# Antibody edits against an Mrr-like N-terminal domain

The target is a bacterial restriction system protein Mrr-like N-terminal domain-containing protein.

Target sequence: MTRYDLPDILYKAIKDMGGQTNIIDVCKYVWEKYKTDLQHSGDLFYSWQYDIRWAATELRKSGRMKAAEISPRGIWEIV

Starting antibody Fv, numbered sequentially along its heavy (H:) and light (L:) chains: VH: QVQLVQSGAEVKKPGSSVKVSCKASGGDSKMAYFSWVRQAPGQGLEWMGGIDLEDGVTNYAQKFQGRVTITADESTSTAYMELSSLRSEDTAVYYCARVDYEEARTGGIVWGQGTTVTVSS VL: QSVLTQPPSVSEAPRQRVTISCSGSSSNSEEYYVNWYQQLPGKAPKLLIYYYDKRASGVSDRFSGSKSGTSASLAISGLQSEDEADYYCAAEDIFSLGSVFGGGTQLTVL

Here is the predicted structure of the unmutated complex.
């Protein structure tokens, strides 16, 4: 797993949680589901908490996630 | 290299408020998290809270909940910390620190120079 | 609510090795990690070690970190007078990014 896998992983996680979720809850969901994969992903394991937030920005840039100013503060929503 | 430049020293009366700024220069990534950490004279470092620059999401240390307000201006890469109802025990150096989400793999936490706030009657 | 305990001070002779401990009471050690910071007199803190044992860019390999159970340690080998500083451990929550600092350790090189 590399950081470039995280946008799709995040998108699927938000979708599994009903299409919108708060940031802490989705980070916990990703941790619980992917912890073993993260532990075997080298340097990504040590920075994934930041890389998941980077992935949210990438989803916004590609139009797959709503812009920060449209969503309620602290909520990530897929399009 | 990103540098954090903080606003100048402040002298305040008890019961007033102070607002300290922290501007990131030399880098304009909006994917960043700012923290505020204070240090009273002769004391250790104490985390106060932080903010995500892009979406404005904050979290606060329980000790400061209700007295501290952290805000950000994404367009200028600037974070602000406002501490209200000042007491003499709030006399400290106030630091900001910034992690860039794209550079975190190298331990990319950068600190500002600190802002001295003195609360005296 | 985690408390990080460090010795208040340590001292050692030049060219020797010193270790600084950081003990936590956190119930779930997988959901945070420990960083180490150096604070020279009159200066802002500087990151030395992240995630227990990873050296930050530009930090001498005389500095190393380790984890044992719920404890973290910073080791400084080949001590120099320029290493005289305060050293802090900090625990960062992997979900919220919030931090808690230890009380700090004053290093004297005699």
């Amino acid at each position: 797993m590399t950081r470039y896998d995280l946008p799709d992983i995040l998108y699927k996680a938000i979708k599994d949680m009903g299409g919108q979720t708060n940031i802490i809850d989705v980070c916990k969901y990703v941790w619980e589901k992917y912890k073993t994969d993260l532990q075997h992903s080298g340097d990504l394991f040590y920075s994934w908490q930041y890389d998941i937030r980077w992935a949210a920005t990438e989803l916004r840039k590609s139009g797959r996630m709503k812009a920060a100013e449209i969503s309620p503060r602290g909520i990530w929503e897929i399009v | 290299q990103v540098q954090l430049v903080q606003s100048g020293a402040e002298v305040k009366k008890p019961g007033s408020s102070v607002k300290v700024s922290c501007k990131a220069s030399g880098g304009d990534s909006k994917m960043a998290y700012f923290s505020w950490v204070r240090q009273a004279p002769g004391q250790g470092l104490e985390w106060m809270g932080g903010i995500d620059l892009e979406d404005g999401v904050t979290n606060y240390a329980q000790k400061f909940q209700g007295r501290v307000t952290i805000t950000a201006d994404e367009s200028t890469s600037t974070a602000y910390m406002e501490l209200s109802s000042l007491r003499s025990e709030d006399t400290a150096v106030y630091y900001c620190a910034r992690v860039d989400y794209e550079e975190a793999r190298t331990g990319g936490i950068v600190w500002g120079q600190g802002t001295t706030v003195t609360v005296s009657s | 609510q985690s408390v990080l305990t460090q010795p208040p001070s340590v001292s050692e002779a030049p060219r020797q090795r010193v270790t600084i401990s950081c003990s936590g009471s956190s119930s779930n050690s997988e959901e945070y990690y420990v960083n180490w910071y150096q604070q020279l007199p009159g200066k802002a803190p500087k990151l030395l070690i992240y995630y227990y044992d990873k050296r930050a860019s530009g930090v001498s390999d005389r500095f190393s970190g380790s984890k044992s159970g719920t404890s973290a340690s910073l080791a400084i080998s080949g001590l120099q007078s320029e290493d005289e500083a305060d050293y802090y451990c900090a625990a960062e929550d992997i979900f919220s990014l919030g931090s808690v600092f230890g009380g700090g350790t004053q290093l004297t090189v005699l």

All structures and binding outcomes here are computed predictions, not experimental measurements.

## Trial 1

Is L:Glu30→Asp worth making? Not for binding; no change is expected. Either acid at this CDR-L1 position forms a salt bridge with the target's Lys35 (target residues carry no prefix). The starting design stays.

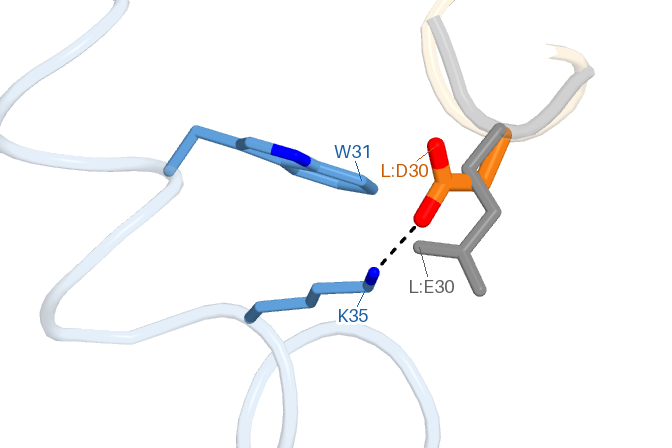
L:Glu30→Asp near Trp31 and Lys35, with the old side chain gray, the new one orange and target residues blue. In every panel, a dashed line is a polar contact in that particular model; the description keeps to bonds found in a majority of the models.

## Trial 2

Does H:Glu102→Asp make the antibody stick better? Yes, predicted binding improves, and the edit is kept. This CDR-H3 residue trades packing on Trp54 for a salt bridge with Arg3, suggesting that the shorter acid places its charge better.

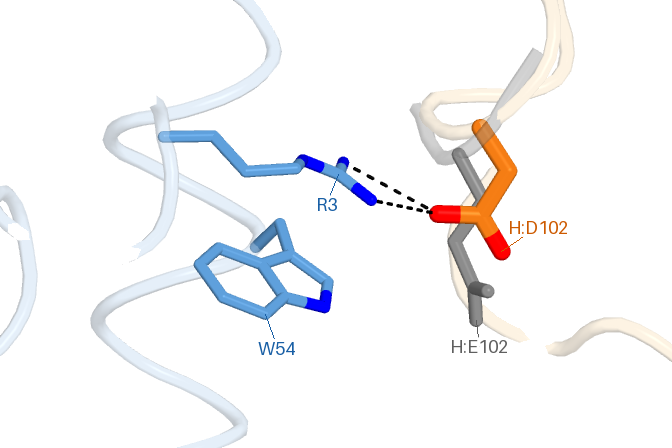
H:Glu102→Asp beside Arg3 and Trp54.

## Trial 3

Which way, if any, does H:Arg105→Gly/L:Glu31→Leu/L:Ile94→Leu move binding? Downward, by prediction, so the edits are dropped. H:Arg105 paired with Asp51, hydrogen-bonded to Ser47 and packed on Asp43; glycine only grazes Tyr50. Those losses may outweigh relief from repulsion by Arg3, though no edit is isolated. L:Leu31 makes no lasting contact, while L:Leu94 adds Trp48 to its Trp31 packing.

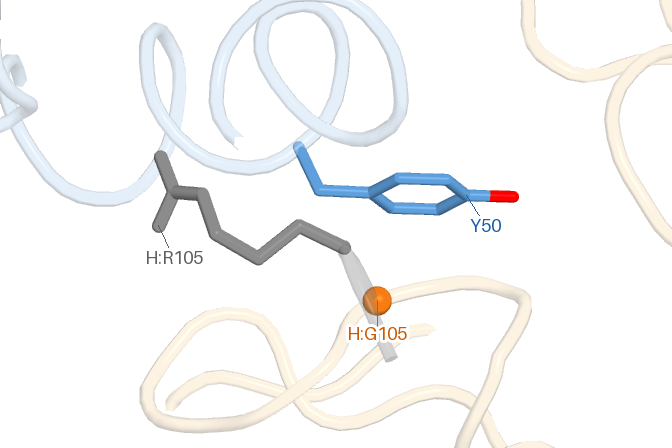
H:Arg105→Gly near Tyr50, with the old binder overlaid on the new pose.

## Trial 4

Is binding lost with H:Tyr101→Trp/L:Glu30→Lys/L:Phe95→Gln? Yes, predicted binding declines sharply and the pose shifts; none is kept. H:Trp101 still packs on Tyr50 and Arg53, but the charge reversal breaks the Lys35 salt bridge. In CDR-L3, L:Phe95 lay against Cys27, Lys28, Trp31 and Trp48, whereas glutamine packs only on Trp31. A polar side chain probably suits this largely hydrophobic patch poorly.

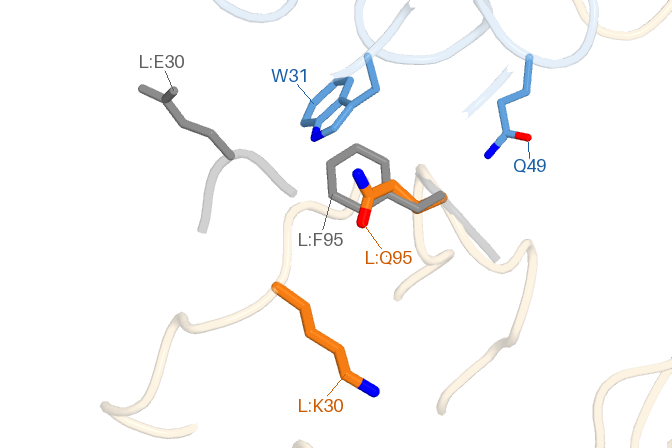
L:Phe95→Gln and L:Glu30→Lys with Trp31 and Gln49, the old binder overlaid on the new pose.

## Trial 5

With H:Asp102→Tyr/L:Lys54→Arg, is the complex more or less stable? Less stable in the model, so both are discarded. H:Tyr102 packs on Arg3 and Trp54 but gives up the salt bridge, and H:Glu54 loses a hydrogen bond to Thr57. In CDR-L2, L:Arg54 stays against Tyr46 and gains a bridge to Asp43, apparently too little to compensate.

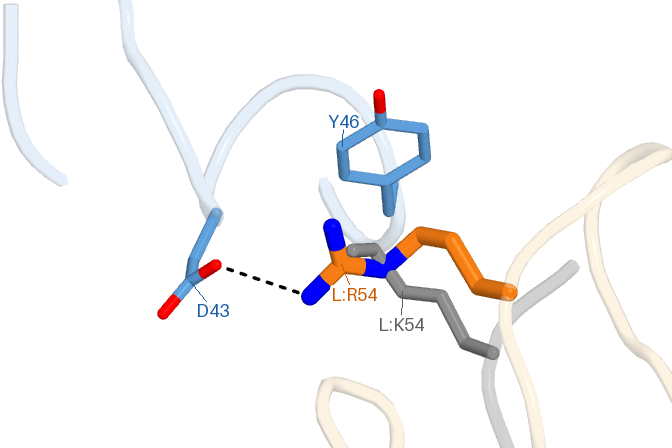
L:Lys54→Arg beside Asp43 and Tyr46.

## Trial 6

Is the H:Met31→Asn/L:Tyr33→Arg variant a poorer binder than the best design so far? No, it is predicted to be better, and both edits carry forward. In CDR-H1, methionine packed on Trp54 and Thr57; asparagine leaves Trp54 but hydrogen-bonds to Thr57. In CDR-L1, arginine exchanges tyrosine's hydrogen bond to Gln49 for one to the Phe45 backbone and rests on Tyr46. Either new polar contact could contribute.

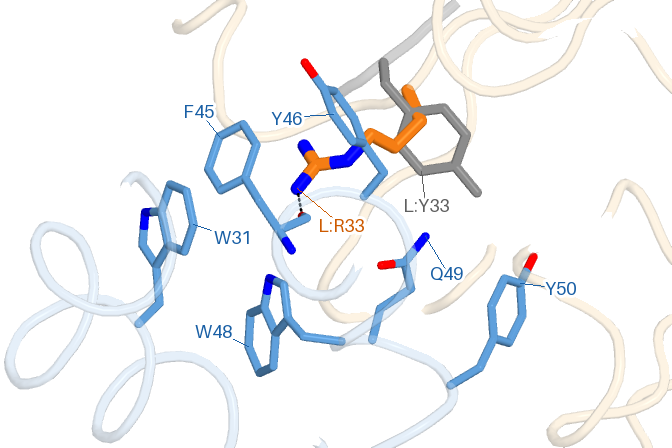
L:Tyr33→Arg among Phe45, Tyr46, Gln49 and Tyr50.

## Trial 7

Is H:Gly56→Glu/H:Val99→Ile/L:Ala56→Pro worthwhile? Probably, yes. A gain in binding is predicted, and all three are adopted. In CDR-H2, glycine's backbone hydrogen bond to Arg73 gives way to a salt bridge, and neighboring H:Asp55 gains a hydrogen bond to Trp76. H:Ile99 packs on Tyr50 as valine did, while neither L:Ala56 nor proline makes steady contact. The CDR-H2 contacts offer a plausible explanation, but credit cannot be divided.

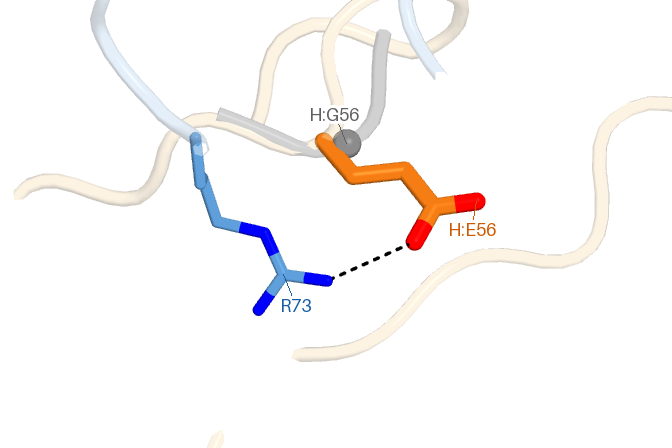
H:Gly56→Glu beside Arg73.

## Trial 8

Does H:Asp52→Lys/H:Ile99→Tyr tighten the antibody's hold? No, predicted binding is far worse, and the pair is rejected. The variant cannot be placed reliably on the target, so its contacts are unknown. Lysine might repel Arg53, which H:Asp52 only brushed, or tyrosine might crowd Tyr50, where H:Ile99 packed.

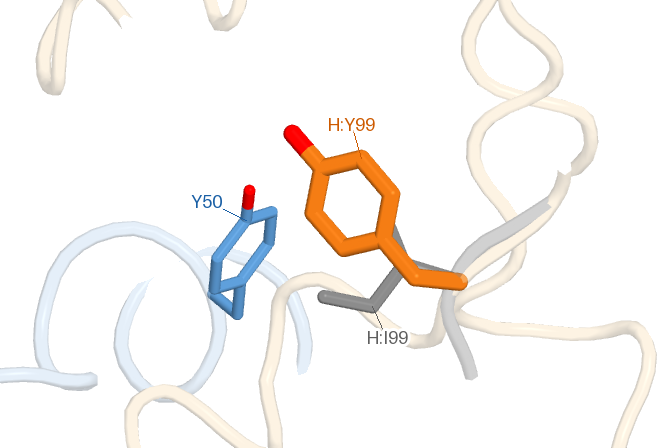
H:Ile99→Tyr near Tyr50, with the variant overlaid on the earlier design's pose.

## Trial 9

In what direction, if any, does L:Leu97→Phe shift binding? Downward in the prediction, so leucine stays. Both side chains pack on Gln49, Tyr50 and Arg53 from CDR-L3. However, hydrogen bonds from H:Asp55 to Trp76 and from L:Glu30 to Gln39 disappear, suggesting that the bulkier ring disturbs the fit elsewhere.

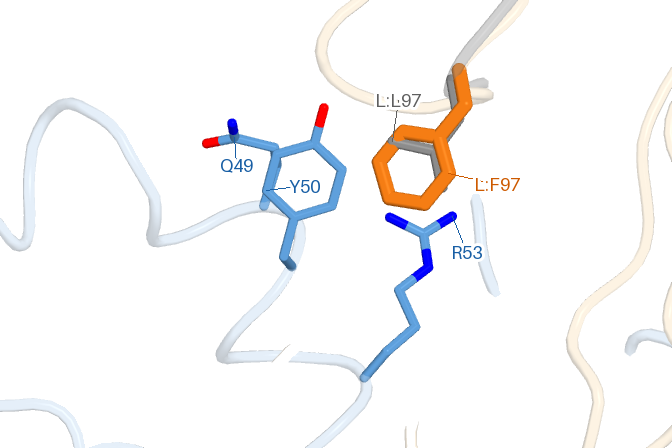
L:Leu97→Phe against Gln49, Tyr50 and Arg53.

## Trial 10

Does H:Glu56→Thr/H:Asp102→Met/L:Lys54→Ile cost any binding? No, it is predicted to be preserved, and the best design so far stands. Salt bridges to Arg73, Arg3 and Asp43 vanish. Yet H:Thr56 and H:Met102 make backbone hydrogen bonds to their respective arginines, methionine packs on Arg3 and Trp54, and L:Ile54 stays on Tyr46. These contacts may offset the lost charge pairs.

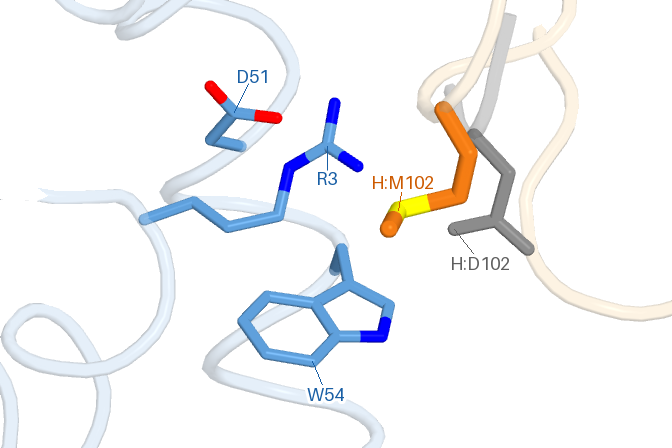
H:Asp102→Met near Arg3, Asp51 and Trp54.

## Trial 11

Would H:Asn31→Thr/L:Glu31→Phe/L:Ile94→Val leave the complex more or less stable? Less stable, as modelled, so none is retained. H:Thr31 loses asparagine's Thr57 hydrogen bond and the Trp54 packing it had by now acquired. L:Glu31 hydrogen-bonded to Trp31, but phenylalanine finds no steady partner. The smaller L:Val94 packs on Trp31 alone, where isoleucine also covered Trp48 and Gln49. Any of these losses could matter.

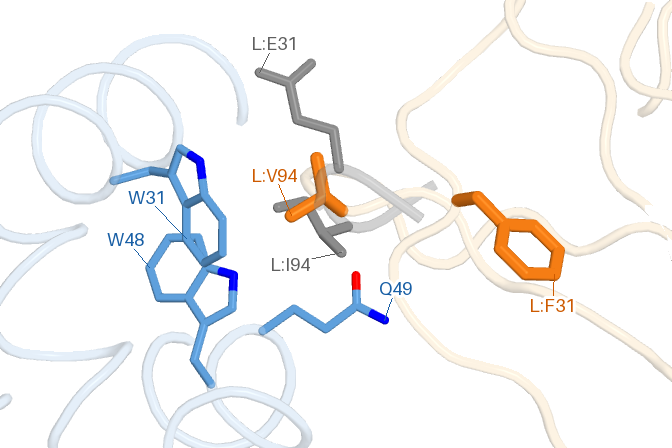
L:Ile94→Val and L:Glu31→Phe near Trp31, Trp48 and Gln49.

## Trial 12

Does L:Tyr51→Phe make a poorer binder than the best design so far? No, an equivalent one is predicted, and tyrosine remains. The CDR-L2 ring still packs on Tyr46 and Ser47 and now reaches Tyr50, so the hydroxyl seems dispensable.

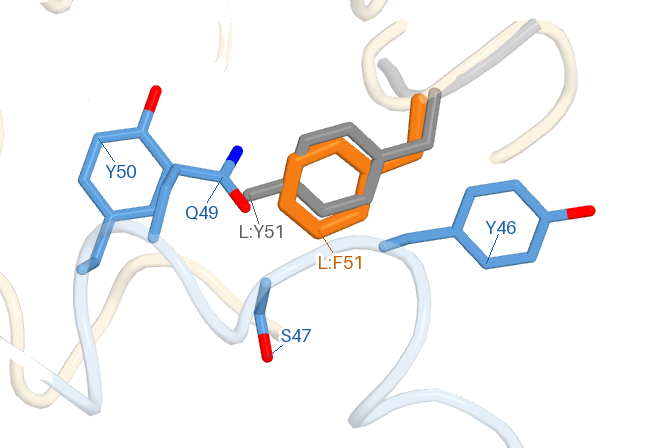
L:Tyr51→Phe beside Tyr46, Ser47 and Tyr50.

## Trial 13

Is H:Asp55→Asn/L:Phe95→Ile/L:Leu97→Ile worth making? Probably not; binding is predicted to fall steeply, and the edits are set aside. Neutral H:Asn55 replaces a salt bridge to Arg60 with a hydrogen bond and leaves Ile23, while L:Glu31 loses Trp31. Both isoleucines keep their predecessors' partners, so contacts alone do not reveal their share of the drop.

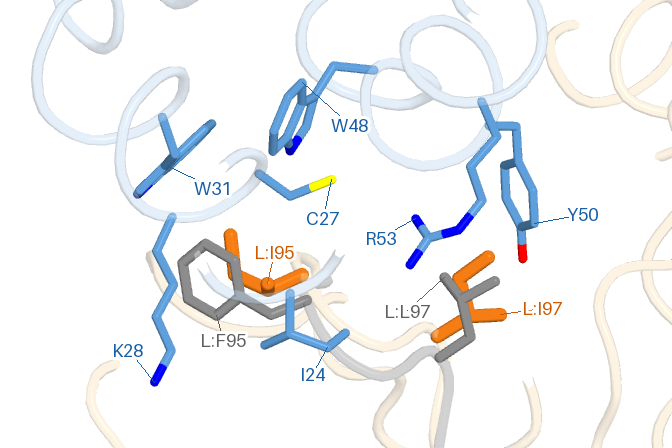
L:Phe95→Ile and L:Leu97→Ile among Cys27, Lys28, Trp31, Trp48, Tyr50 and Arg53.

## Trial 14

Does H:Asp55→Gln/L:Ile94→His improve binding? No, it is computed to be far worse, and neither edit is kept. H:Gln55 hydrogen-bonds to Arg60 and Trp76 but cannot form the salt bridge. L:His94 keeps isoleucine's packing and adds a hydrogen bond to Trp48, while CDR-L1 loses bonds to Trp31 and Gln39. Both amides at H:55 accompany large drops, implicating the charge, although neither is tested alone.

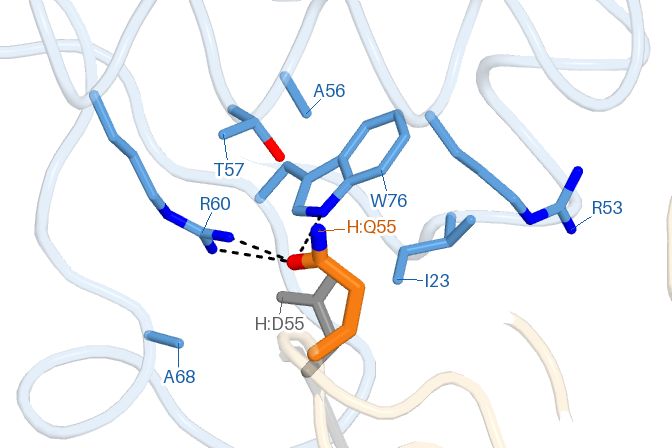
H:Asp55→Gln near Ile23, Arg60 and Trp76.

## Trial 15

Where does H:Glu54→Arg/L:Arg33→Ala take binding? It stays about level in the prediction, so the edits are not adopted. H:Arg54 abandons glutamate's Thr57 hydrogen bond and Arg60 salt bridge to pack on Ala68. L:Ala33 loses arginine's backbone bonds to Phe45 and Tyr46. The contacts do not explain why such losses are tolerated.

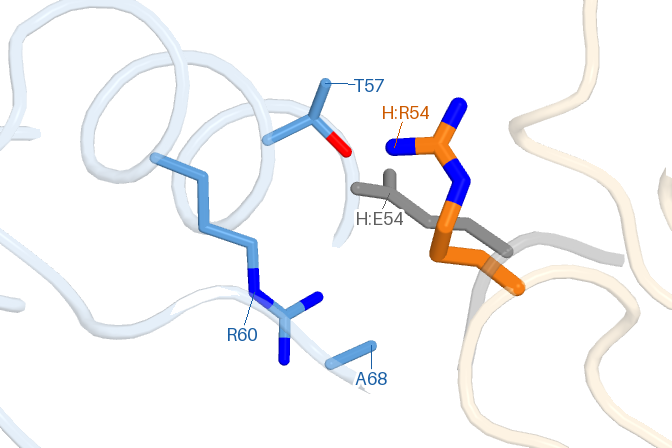
H:Glu54→Arg near Thr57, Arg60 and Ala68.

## What this target wants

The best design overall comes from trial 7 and is predicted to bind far better than the start. It carries H:Met31→Asn/H:Gly56→Glu/H:Val99→Ile/H:Glu102→Asp/L:Ala56→Pro/L:Tyr33→Arg.

Final sequence: VH: QVQLVQSGAEVKKPGSSVKVSCKASGGDSKNAYFSWVRQAPGQGLEWMGGIDLEDEVTNYAQKFQGRVTITADESTSTAYMELSSLRSEDTAVYYCARIDYDEARTGGIVWGQGTTVTVSS VL: QSVLTQPPSVSEAPRQRVTISCSGSSSNSEEYRVNWYQQLPGKAPKLLIYYYDKRPSGVSDRFSGSKSGTSASLAISGLQSEDEADYYCAAEDIFSLGSVFGGGTQLTVL

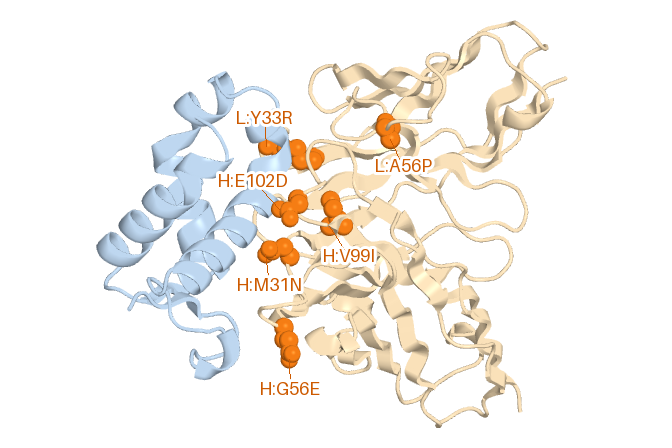
The final complex, with the target pale blue, the binder pale orange and changed side chains as orange spheres.

The predictions favor a hydrophobic center: L:Phe95 and L:Ile94 on Trp31 and Trp48, with L:Leu97, H:Ile99 and H:Tyr101 around Tyr50. Either aromatic ring tried at L:51 suits Tyr46.

Around that center, they favor acids facing basic target residues, especially H:Asp55 at Arg60, and either acid at L:30 for Lys35. H:Asp102 beats glutamate at Arg3, and polar H:Asn31 complements Thr57. The side chains at H:54, H:56, H:102, L:33 and L:54 appear replaceable in certain combinations.

The clearest thing to avoid is phenylalanine at L:97. Combined edits also argue against neutralizing H:Asp55, placing lysine at H:52 or L:30, removing the H:Arg105 side chain, enlarging H:Ile99 to tyrosine or making L:Phe95 polar.